The target is the ferredoxin component of a naphthalene 1,2-dioxygenase/salicylate 5-hydroxylase system from Planctomycetota.

Target sequence: MGEWVEVATVGECPPGTLLEAVVGESIVVVANVDGEFYALDGICAHQGGPLASGDLAGCTLTCPWHGWQYDIRTGRQLLSESICQTVYRARESGGTIQIEIPAPS

Starting nanobody (numbered sequentially, like the target): QVQLVESGGGLVQAGGSLRLSCAASGRTSSIYVMGWFRQAPGKEREFVAAIYWRRDFAYYADSVKGRFTISRDNAKNTVYLQMNSLKPEDTAVYYCAASELRAIVLRPERWDYWGQGTQVTVSS

The predicted pose of the binder on its target:
Amino acid sequence: MGEWVEVATVGECPPGTLLEAVVGESIVVVANVDGEFYALDGICAHQGGPLASGDLAGCTLTCPWHGWQYDIRTGRQLLSESICQTVYRARESGGTIQIEIPAPS
Amino acid sequence: QVQLVESGGGLVQAGGSLRLSCAASGRTSSIYVMGWFRQAPGKEREFVAAIYWRRDFAYYADSVKGRFTISRDNAKNTVYLQMNSLKPEDTAVYYCAASELRAIVLRPERWDYWGQGTQVTVSS
Repeated sequence: MGEWVEVATVGECPPGTLLEAVVGESIVVVANVDGEFYALDGICAHQGGPLASGDLAGCTLTCPWHGWQYDIRTGRQLLSESICQTVYRARESGGTIQIEIPAPS
Repeated sequence: QVQLVESGGGLVQAGGSLRLSCAASGRTSSIYVMGWFRQAPGKEREFVAAIYWRRDFAYYADSVKGRFTISRDNAKNTVYLQMNSLKPEDTAVYYCAASELRAIVLRPERWDYWGQGTQVTVSS
């Protein structure tokens, strides 16, 4: 069972927006899609572009460097069968956004 | 309950170096993260670098990566920012900050404690 870490209040990430947090040693992009929160590895698989500085349109996250696109819900790159960003569990609890970090092993 | 005191700011020529210090005092056992923000005139306060107090991991803004290094000395409750290869664009008031959150958050609103700031001026 992982550890849940608070990264923001709900008001700090309005619908349609992204934020960046570092939880443990993981760089994470958090997205609010119509009131639901999602979290992915924040470092684009292509050449390490910062996904939190990208564009969110619906569930499509576009990397700001070379325009690679990911489904925010699954982390899957939209044009690849094999490229997928790591997905982190995100939740709202008590007015805060929390990200689950896997237990250290 | 936590006081942060910065030192080490000043005037330096482009290409030069400065080392900032931030000493924490008071109820410091609650601090998880310490870091640096900066604010240039007419701009918003922006994240520079942060380090976990009890883990050897640091995170940097892209604009300073490779030029700045954050470090800590737990025995002295102090963090340092070594700033090398300074550019006129680095001119700002630099603020030390501390957070009780167990994450590094780049937005200043989530940081619990702040120093008064120290001016860094880089002349061309």

All structures and binding outcomes here are computed from models of the complex, not measured.

The first mutant, W111Y in the nanobody's CDR3, leaves predicted binding unchanged. Neither tryptophan nor tyrosine makes lasting contact with the target, so the smaller ring has little to gain or lose. Trp111 stays.

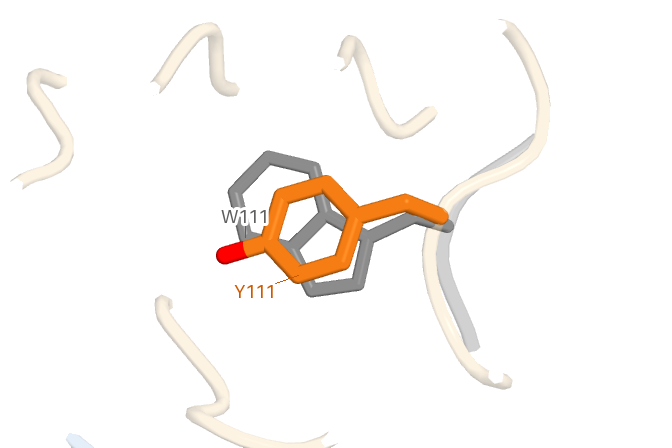
W111Y with no target residue near enough to draw; close-ups show old side chains in gray, new ones in orange and target residues in blue. The close-ups each come from a single predicted structure, whose polar contacts are dashed; a bond that most other predictions lack is treated as absent in the text.

Combining Y52R in CDR2 with I104L and V105L in CDR3 is predicted to weaken binding sharply. In the starting nanobody, Tyr52 hydrogen-bonds to the backbone of target Val22 and Gly24 and rests against Gly24. Ile104 pairs backbone to backbone with target Val22 and leans on it, while Val105 meets target Val7. The mutant has no reliable bound model, and the damage cannot be divided among its three mutations.

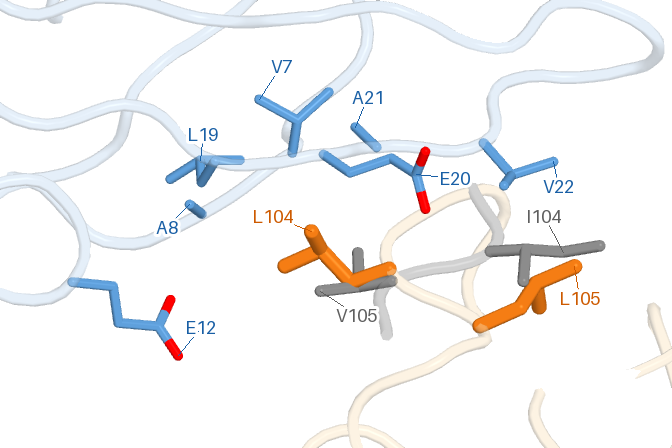
I104L and V105L near target Val7, Glu20, Ala21 and Val22.

With F57S, L101E and R107H together, predicted binding is greatly reduced, and no convincing complex forms. Originally, Phe57 in CDR2 covers target Val22 and Glu25. In CDR3, Leu101 lies against target Glu6, and Arg107 hydrogen-bonds to the backbone of target Glu12. Losing a ring, putting an acid beside Glu6 and shortening a hydrogen-bond donor could each hurt.

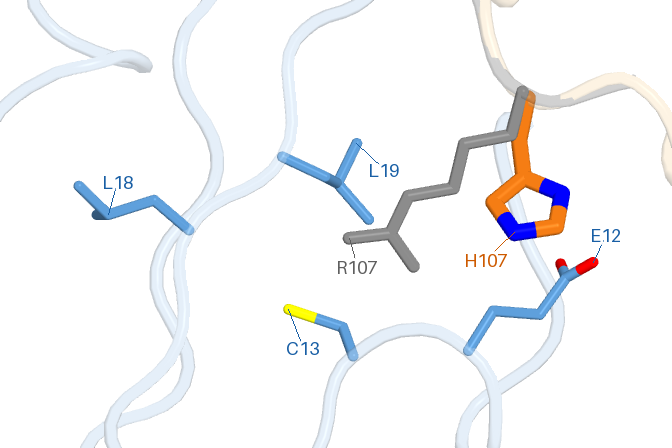
R107H beside target Glu12, Cys13, Leu18 and Leu19.

Y32N, in CDR1, is predicted to boost binding. Neither residue touches the target consistently, so the contacts don't explain the gain, though an indirect effect on the neighboring loops is possible. Asn32 becomes part of the best design so far.

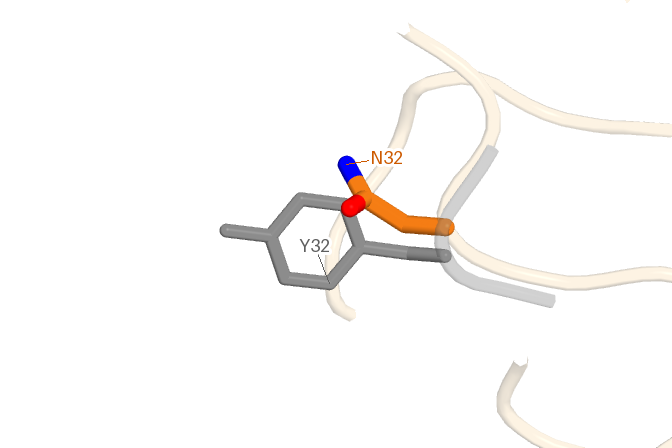
Y32N, with no target residue within drawing range.

A mutant carrying Y52E, L101I and R110S is expected to reduce affinity severely. Besides altering the Tyr52 and Leu101 contacts, it removes CDR3's Arg110, which in the best design so far forms salt bridges with target Glu6 and Glu12 and also touches Ala8. No dependable pose remains. Adding an acid while removing a base plausibly suits this acidic surface poorly.

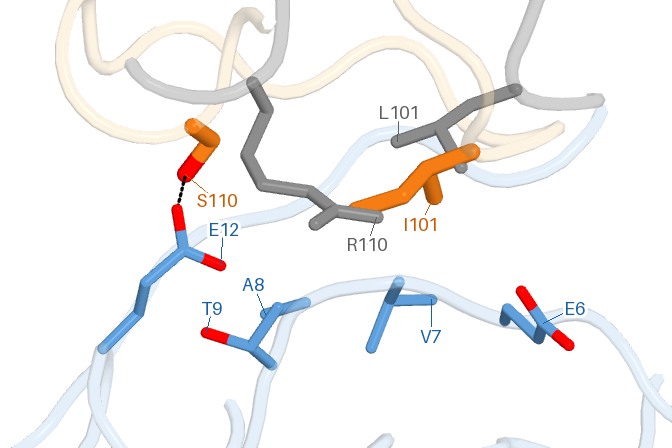
R110S and L101I near target Glu6, Val7, Ala8 and Glu12.

R110W on its own is predicted to destabilize the complex badly, leaving no well-defined binding mode. Tryptophan offers plenty of surface but cannot replace the arginine's salt bridges to target Glu6 and Glu12. The position probably needs a positive charge on a flexible chain, although the ring's bulk may also be a problem.

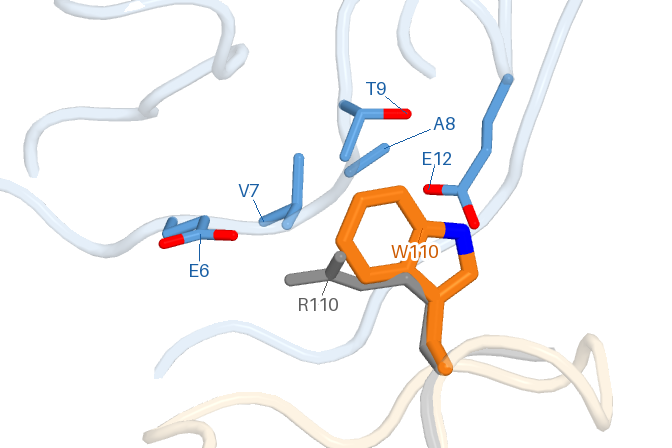
R110W beside target Glu6, Ala8, Thr9 and Glu12.

With L106P in CDR3, predicted binding is improved. Leucine only grazes target Glu20, whereas proline sits against it. Proline also restricts the backbone, which may hold the loop in a shape that fits the target. Pro106 is kept alongside Asn32.

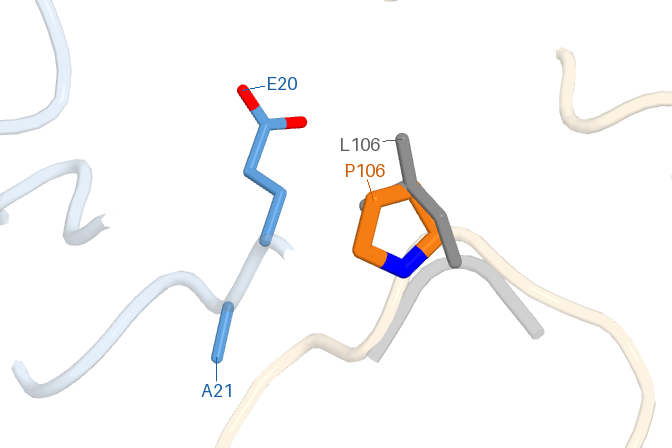
L106P next to target Glu20 and Ala21.

F57Y makes no appreciable difference to predicted binding. Tyrosine covers target Val22 and Glu25 just as phenylalanine does, and its hydroxyl finds no hydrogen-bond partner on the target. Elsewhere, the nanobody's Arg102 gains a contact with target Glu3, without evident benefit. The best design so far keeps Phe57.

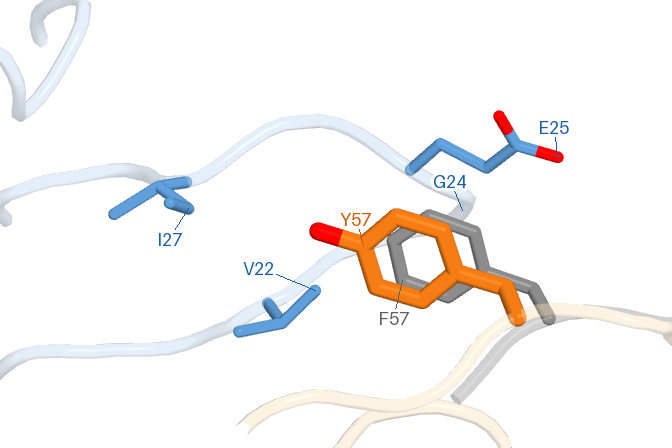
F57Y among target Val22, Gly24, Glu25 and Ile27.

Together, Y52H, Y59F and P106K are predicted to diminish binding drastically. Tyr59 in CDR2 normally hydrogen-bonds to target Glu20 and lies across Val22 and Ile27, and phenylalanine lacks the hydroxyl for that bond. The mutant also shortens the side chain at 52 and gives up the proline beside Glu20. Without a trustworthy pose, no single culprit stands out.

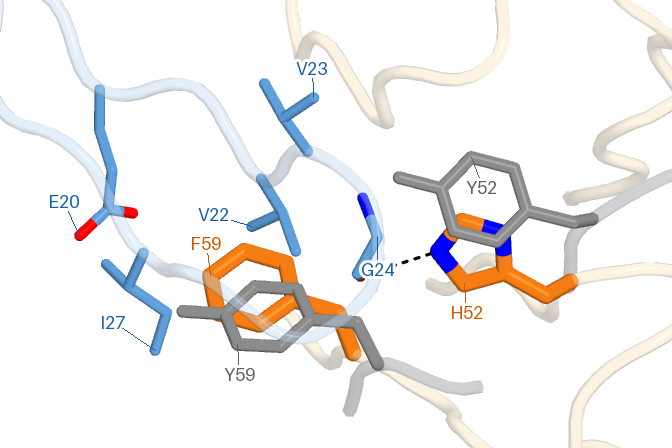
Y59F and Y52H near target Glu20, Val22, Gly24 and Ile27.

For R55M in CDR2, predicted binding is essentially unchanged. Arginine's salt bridge with target Glu25 gives way to a methionine contact with Gly24. Either the new packing compensates or the salt bridge is worth little, as is common for ion pairs exposed to water. Arg55 is retained.

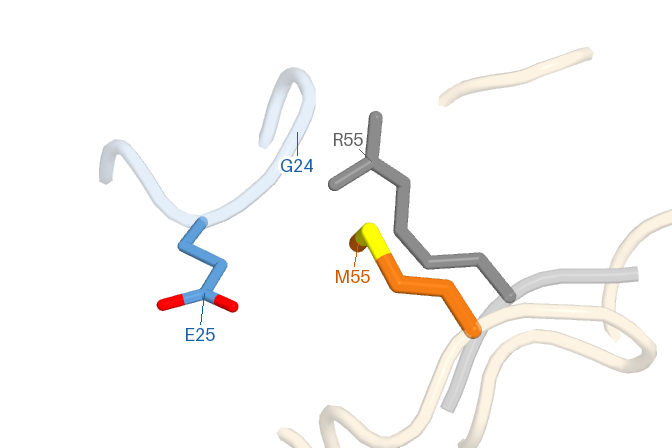
R55M beside target Gly24 and Glu25.

L101T also leaves expected affinity about where it was. The shorter threonine only brushes target Glu6, where leucine makes fuller contact. Meanwhile, the nanobody's Arg110 settles against target Val7 and hydrogen-bonds to its backbone, perhaps offsetting the loss. The mutation is not carried forward.

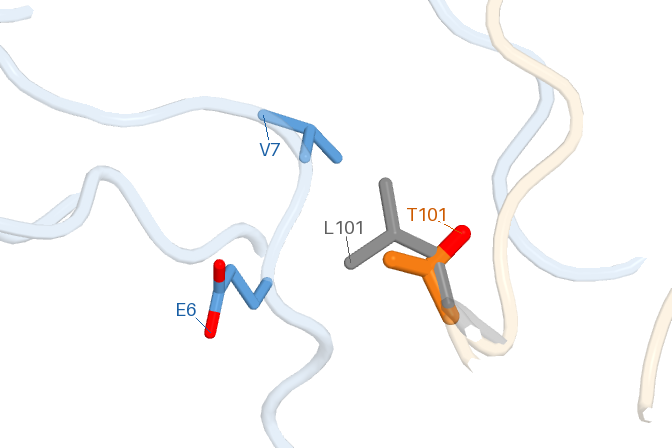
L101T next to target Glu6 and Val7.

F57E is predicted to weaken binding dramatically, and the model no longer settles on a clear pose. The ring that covered target Val22 and Glu25 is replaced by a carboxylate, which would be a poor partner for the hydrophobic valine and would likely repel the glutamate.

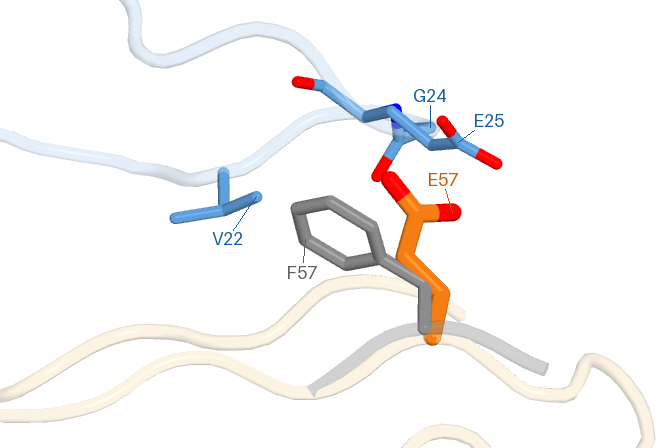
F57E near target Val22, Gly24 and Glu25.

P106V is expected to reduce affinity. Like the original leucine, valine makes only glancing contact with target Glu20. With two ordinary hydrophobic residues now trailing proline, its advantage seems to come from the ring's shape or backbone constraint.

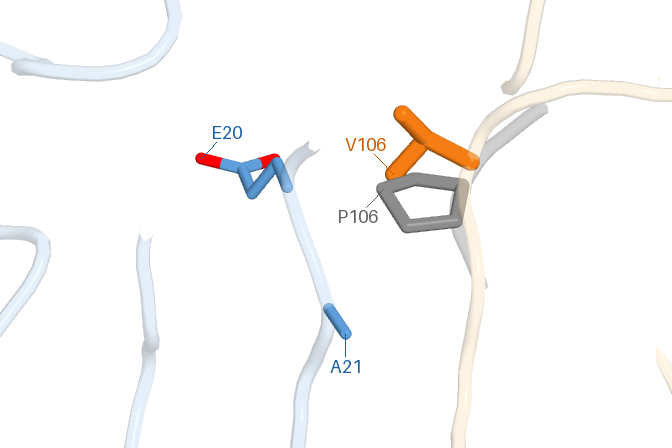
P106V beside target Glu20 and Ala21.

The combination of F57I, Y59F and L101R is predicted to destabilize the complex severely. It removes the ring over target Val22 and Glu25 along with the hydroxyl that bonds to Glu20, and no credible pose survives. An arginine near target Glu6 looks attractive on charge alone, but any benefit is impossible to see in this company.

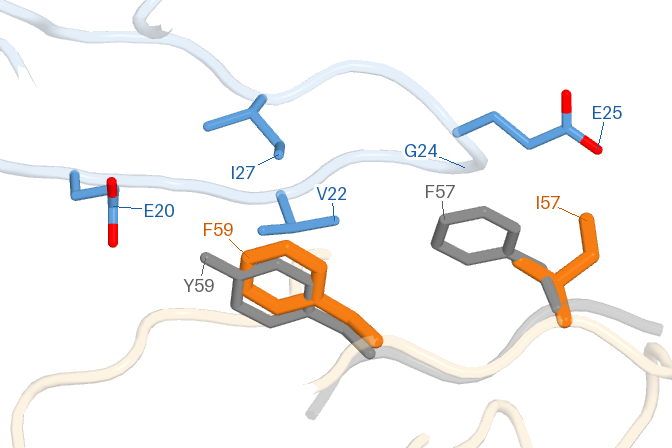
Y59F and F57I near target Glu20, Val22, Glu25 and Ile27.

With F57L alone, predicted binding is strongly reduced. Leucine still touches target Glu25 but contacts Gly24 in place of Val22, and the nanobody's Ile104 loses its packing against Val22 too. New contacts from Arg102 to target Glu3 and from Arg110 to the backbone of target Val7 don't make up for this. Since tyrosine is tolerated while leucine and glutamate are not, position 57 appears to need an aromatic ring to cover Val22.

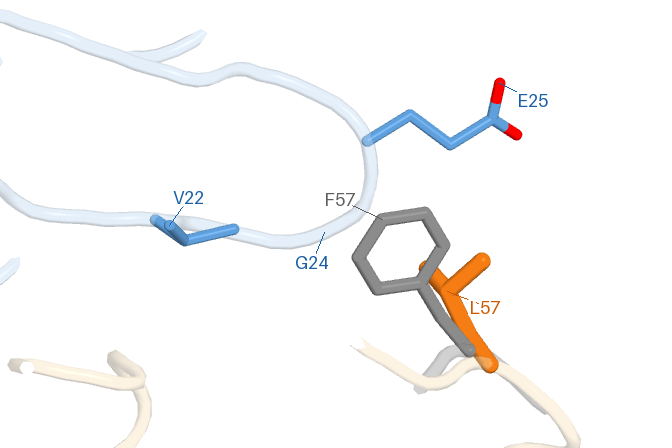
F57L beside target Val22, Gly24 and Glu25.

Y52R, now by itself, is predicted to diminish binding greatly. Arginine keeps the hydrogen bonds to the backbone of target Val22 and Gly24 and still rests on Gly24, so the contacts don't account for the drop. One possibility is that a rigid, flat ring fits over glycine better than a flexible, charged chain does.

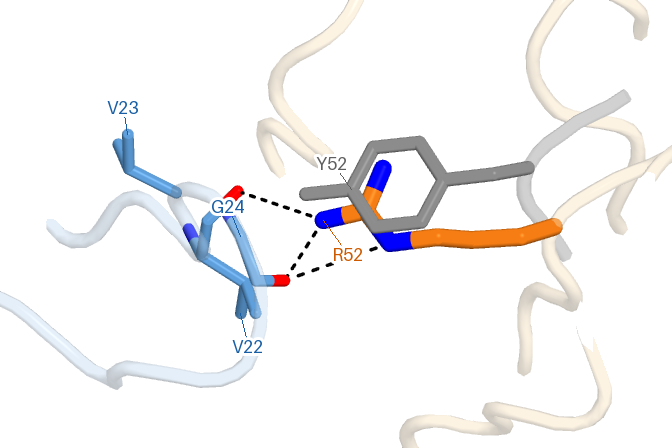
Y52R against target Val22, Val23 and Gly24.

A mutant joining F57Y with the CDR3 mutations E100R and E109A is predicted to strengthen binding. The contacts at these positions hardly move: Tyr57 covers target Val22 and Glu25, neither residue at 100 engages the target steadily, and both residues at 109 just skim target Glu12. F57Y was neutral alone, which points tentatively to the other two, though neither is tested separately. Removing two acids and adding a base may improve long-range attraction to a glutamate-rich surface. All three enter the best design so far.

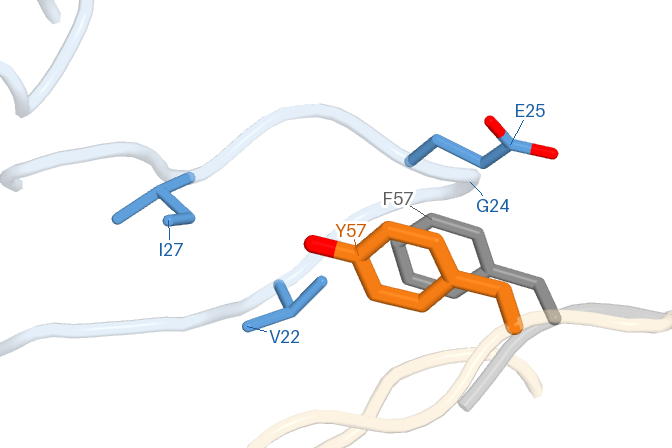
F57Y with target Val22, Gly24, Glu25 and Ile27.

A103P, in CDR3, is expected to reduce affinity sharply. Alanine lightly touches target Val5, Glu6, Val7, Val22 and Val23, and with proline there is no reliable bound model. So many close neighbors suggest a tight space. Proline may crowd it, or distort the backbone right where the nanobody's Ile104 pairs with Val22.

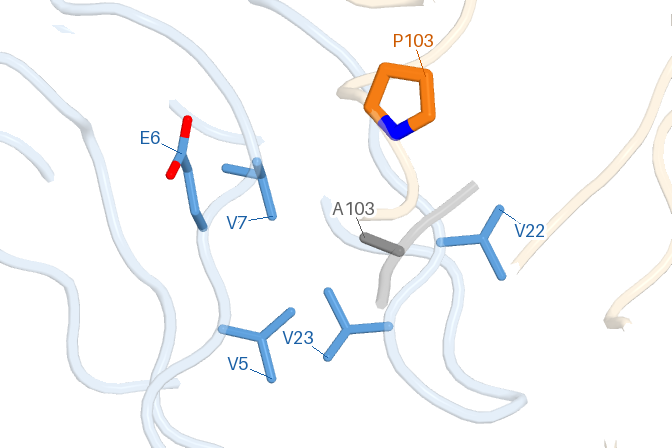
A103P among target Val5, Glu6, Val7, Val22 and Val23.

I104L is predicted to weaken binding. Leucine preserves both the backbone hydrogen bond and the packing with target Val22, so no lost contact explains it. Isoleucine's beta-branching favors an extended backbone, which may better suit pairing with the target's strand. Ile104 stays.

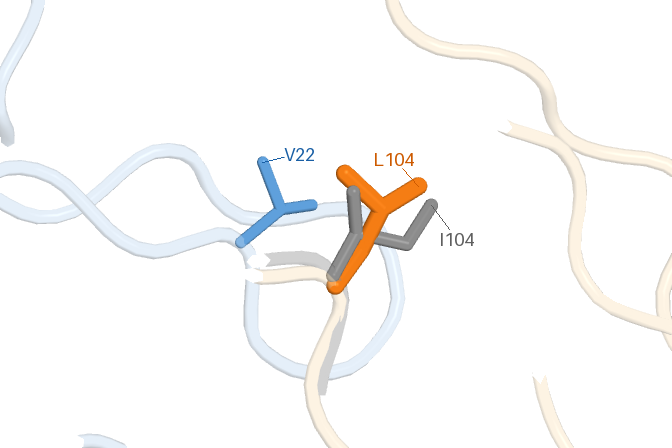
I104L next to target Val22.

The best design overall carries Y32N, F57Y, E100R, L106P and E109A. Its modeled interface is well defined, and its predicted binding is greatly improved over the start.

Final sequence: QVQLVESGGGLVQAGGSLRLSCAASGRTSSINVMGWFRQAPGKEREFVAAIYWRRDYAYYADSVKGRFTISRDNAKNTVYLQMNSLKPEDTAVYYCAASRLRAIVPRPARWDYWGQGTQVTVSS

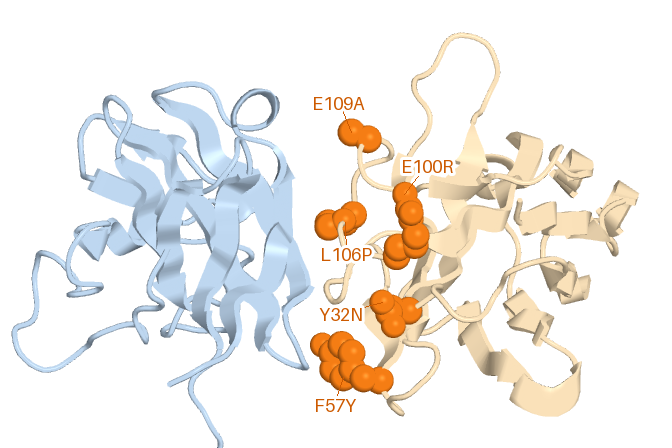
The final complex, with the target in pale blue, the nanobody in pale orange and side chains that differ from the start as orange spheres.

The predictions favor a binder that grips the target from Glu20 to Ile27, centered on strand residue Val22. On the nanobody, that means tyrosine at 52 to bond with the target backbone, phenylalanine or tyrosine at 57 to cover Val22, and isoleucine at 104 to pair with the strand. Small Ala103 and rigid Pro106 are preferred on either side. Tyr59 bonding to target Glu20 and Val105 touching target Val7 look worth keeping, though neither is changed in isolation.

Around this core, the models favor positive charge facing the target's glutamates. In the final design, the nanobody's Arg110 pairs with Glu6, Arg107 with Glu12, Arg102 with Glu3 and Arg55 with Glu25. Of the two tested singly, Arg110 appears critical, while Arg55 can become methionine. Modest changes at 101 and 111 are tolerated, and asparagine is favored over tyrosine at 32. Shedding acids from CDR3 may help, but charge is no substitute for shape: the predictions argue against arginine at 52, non-aromatic residues at 57, proline at 103, leucine at 104 and tryptophan at 110.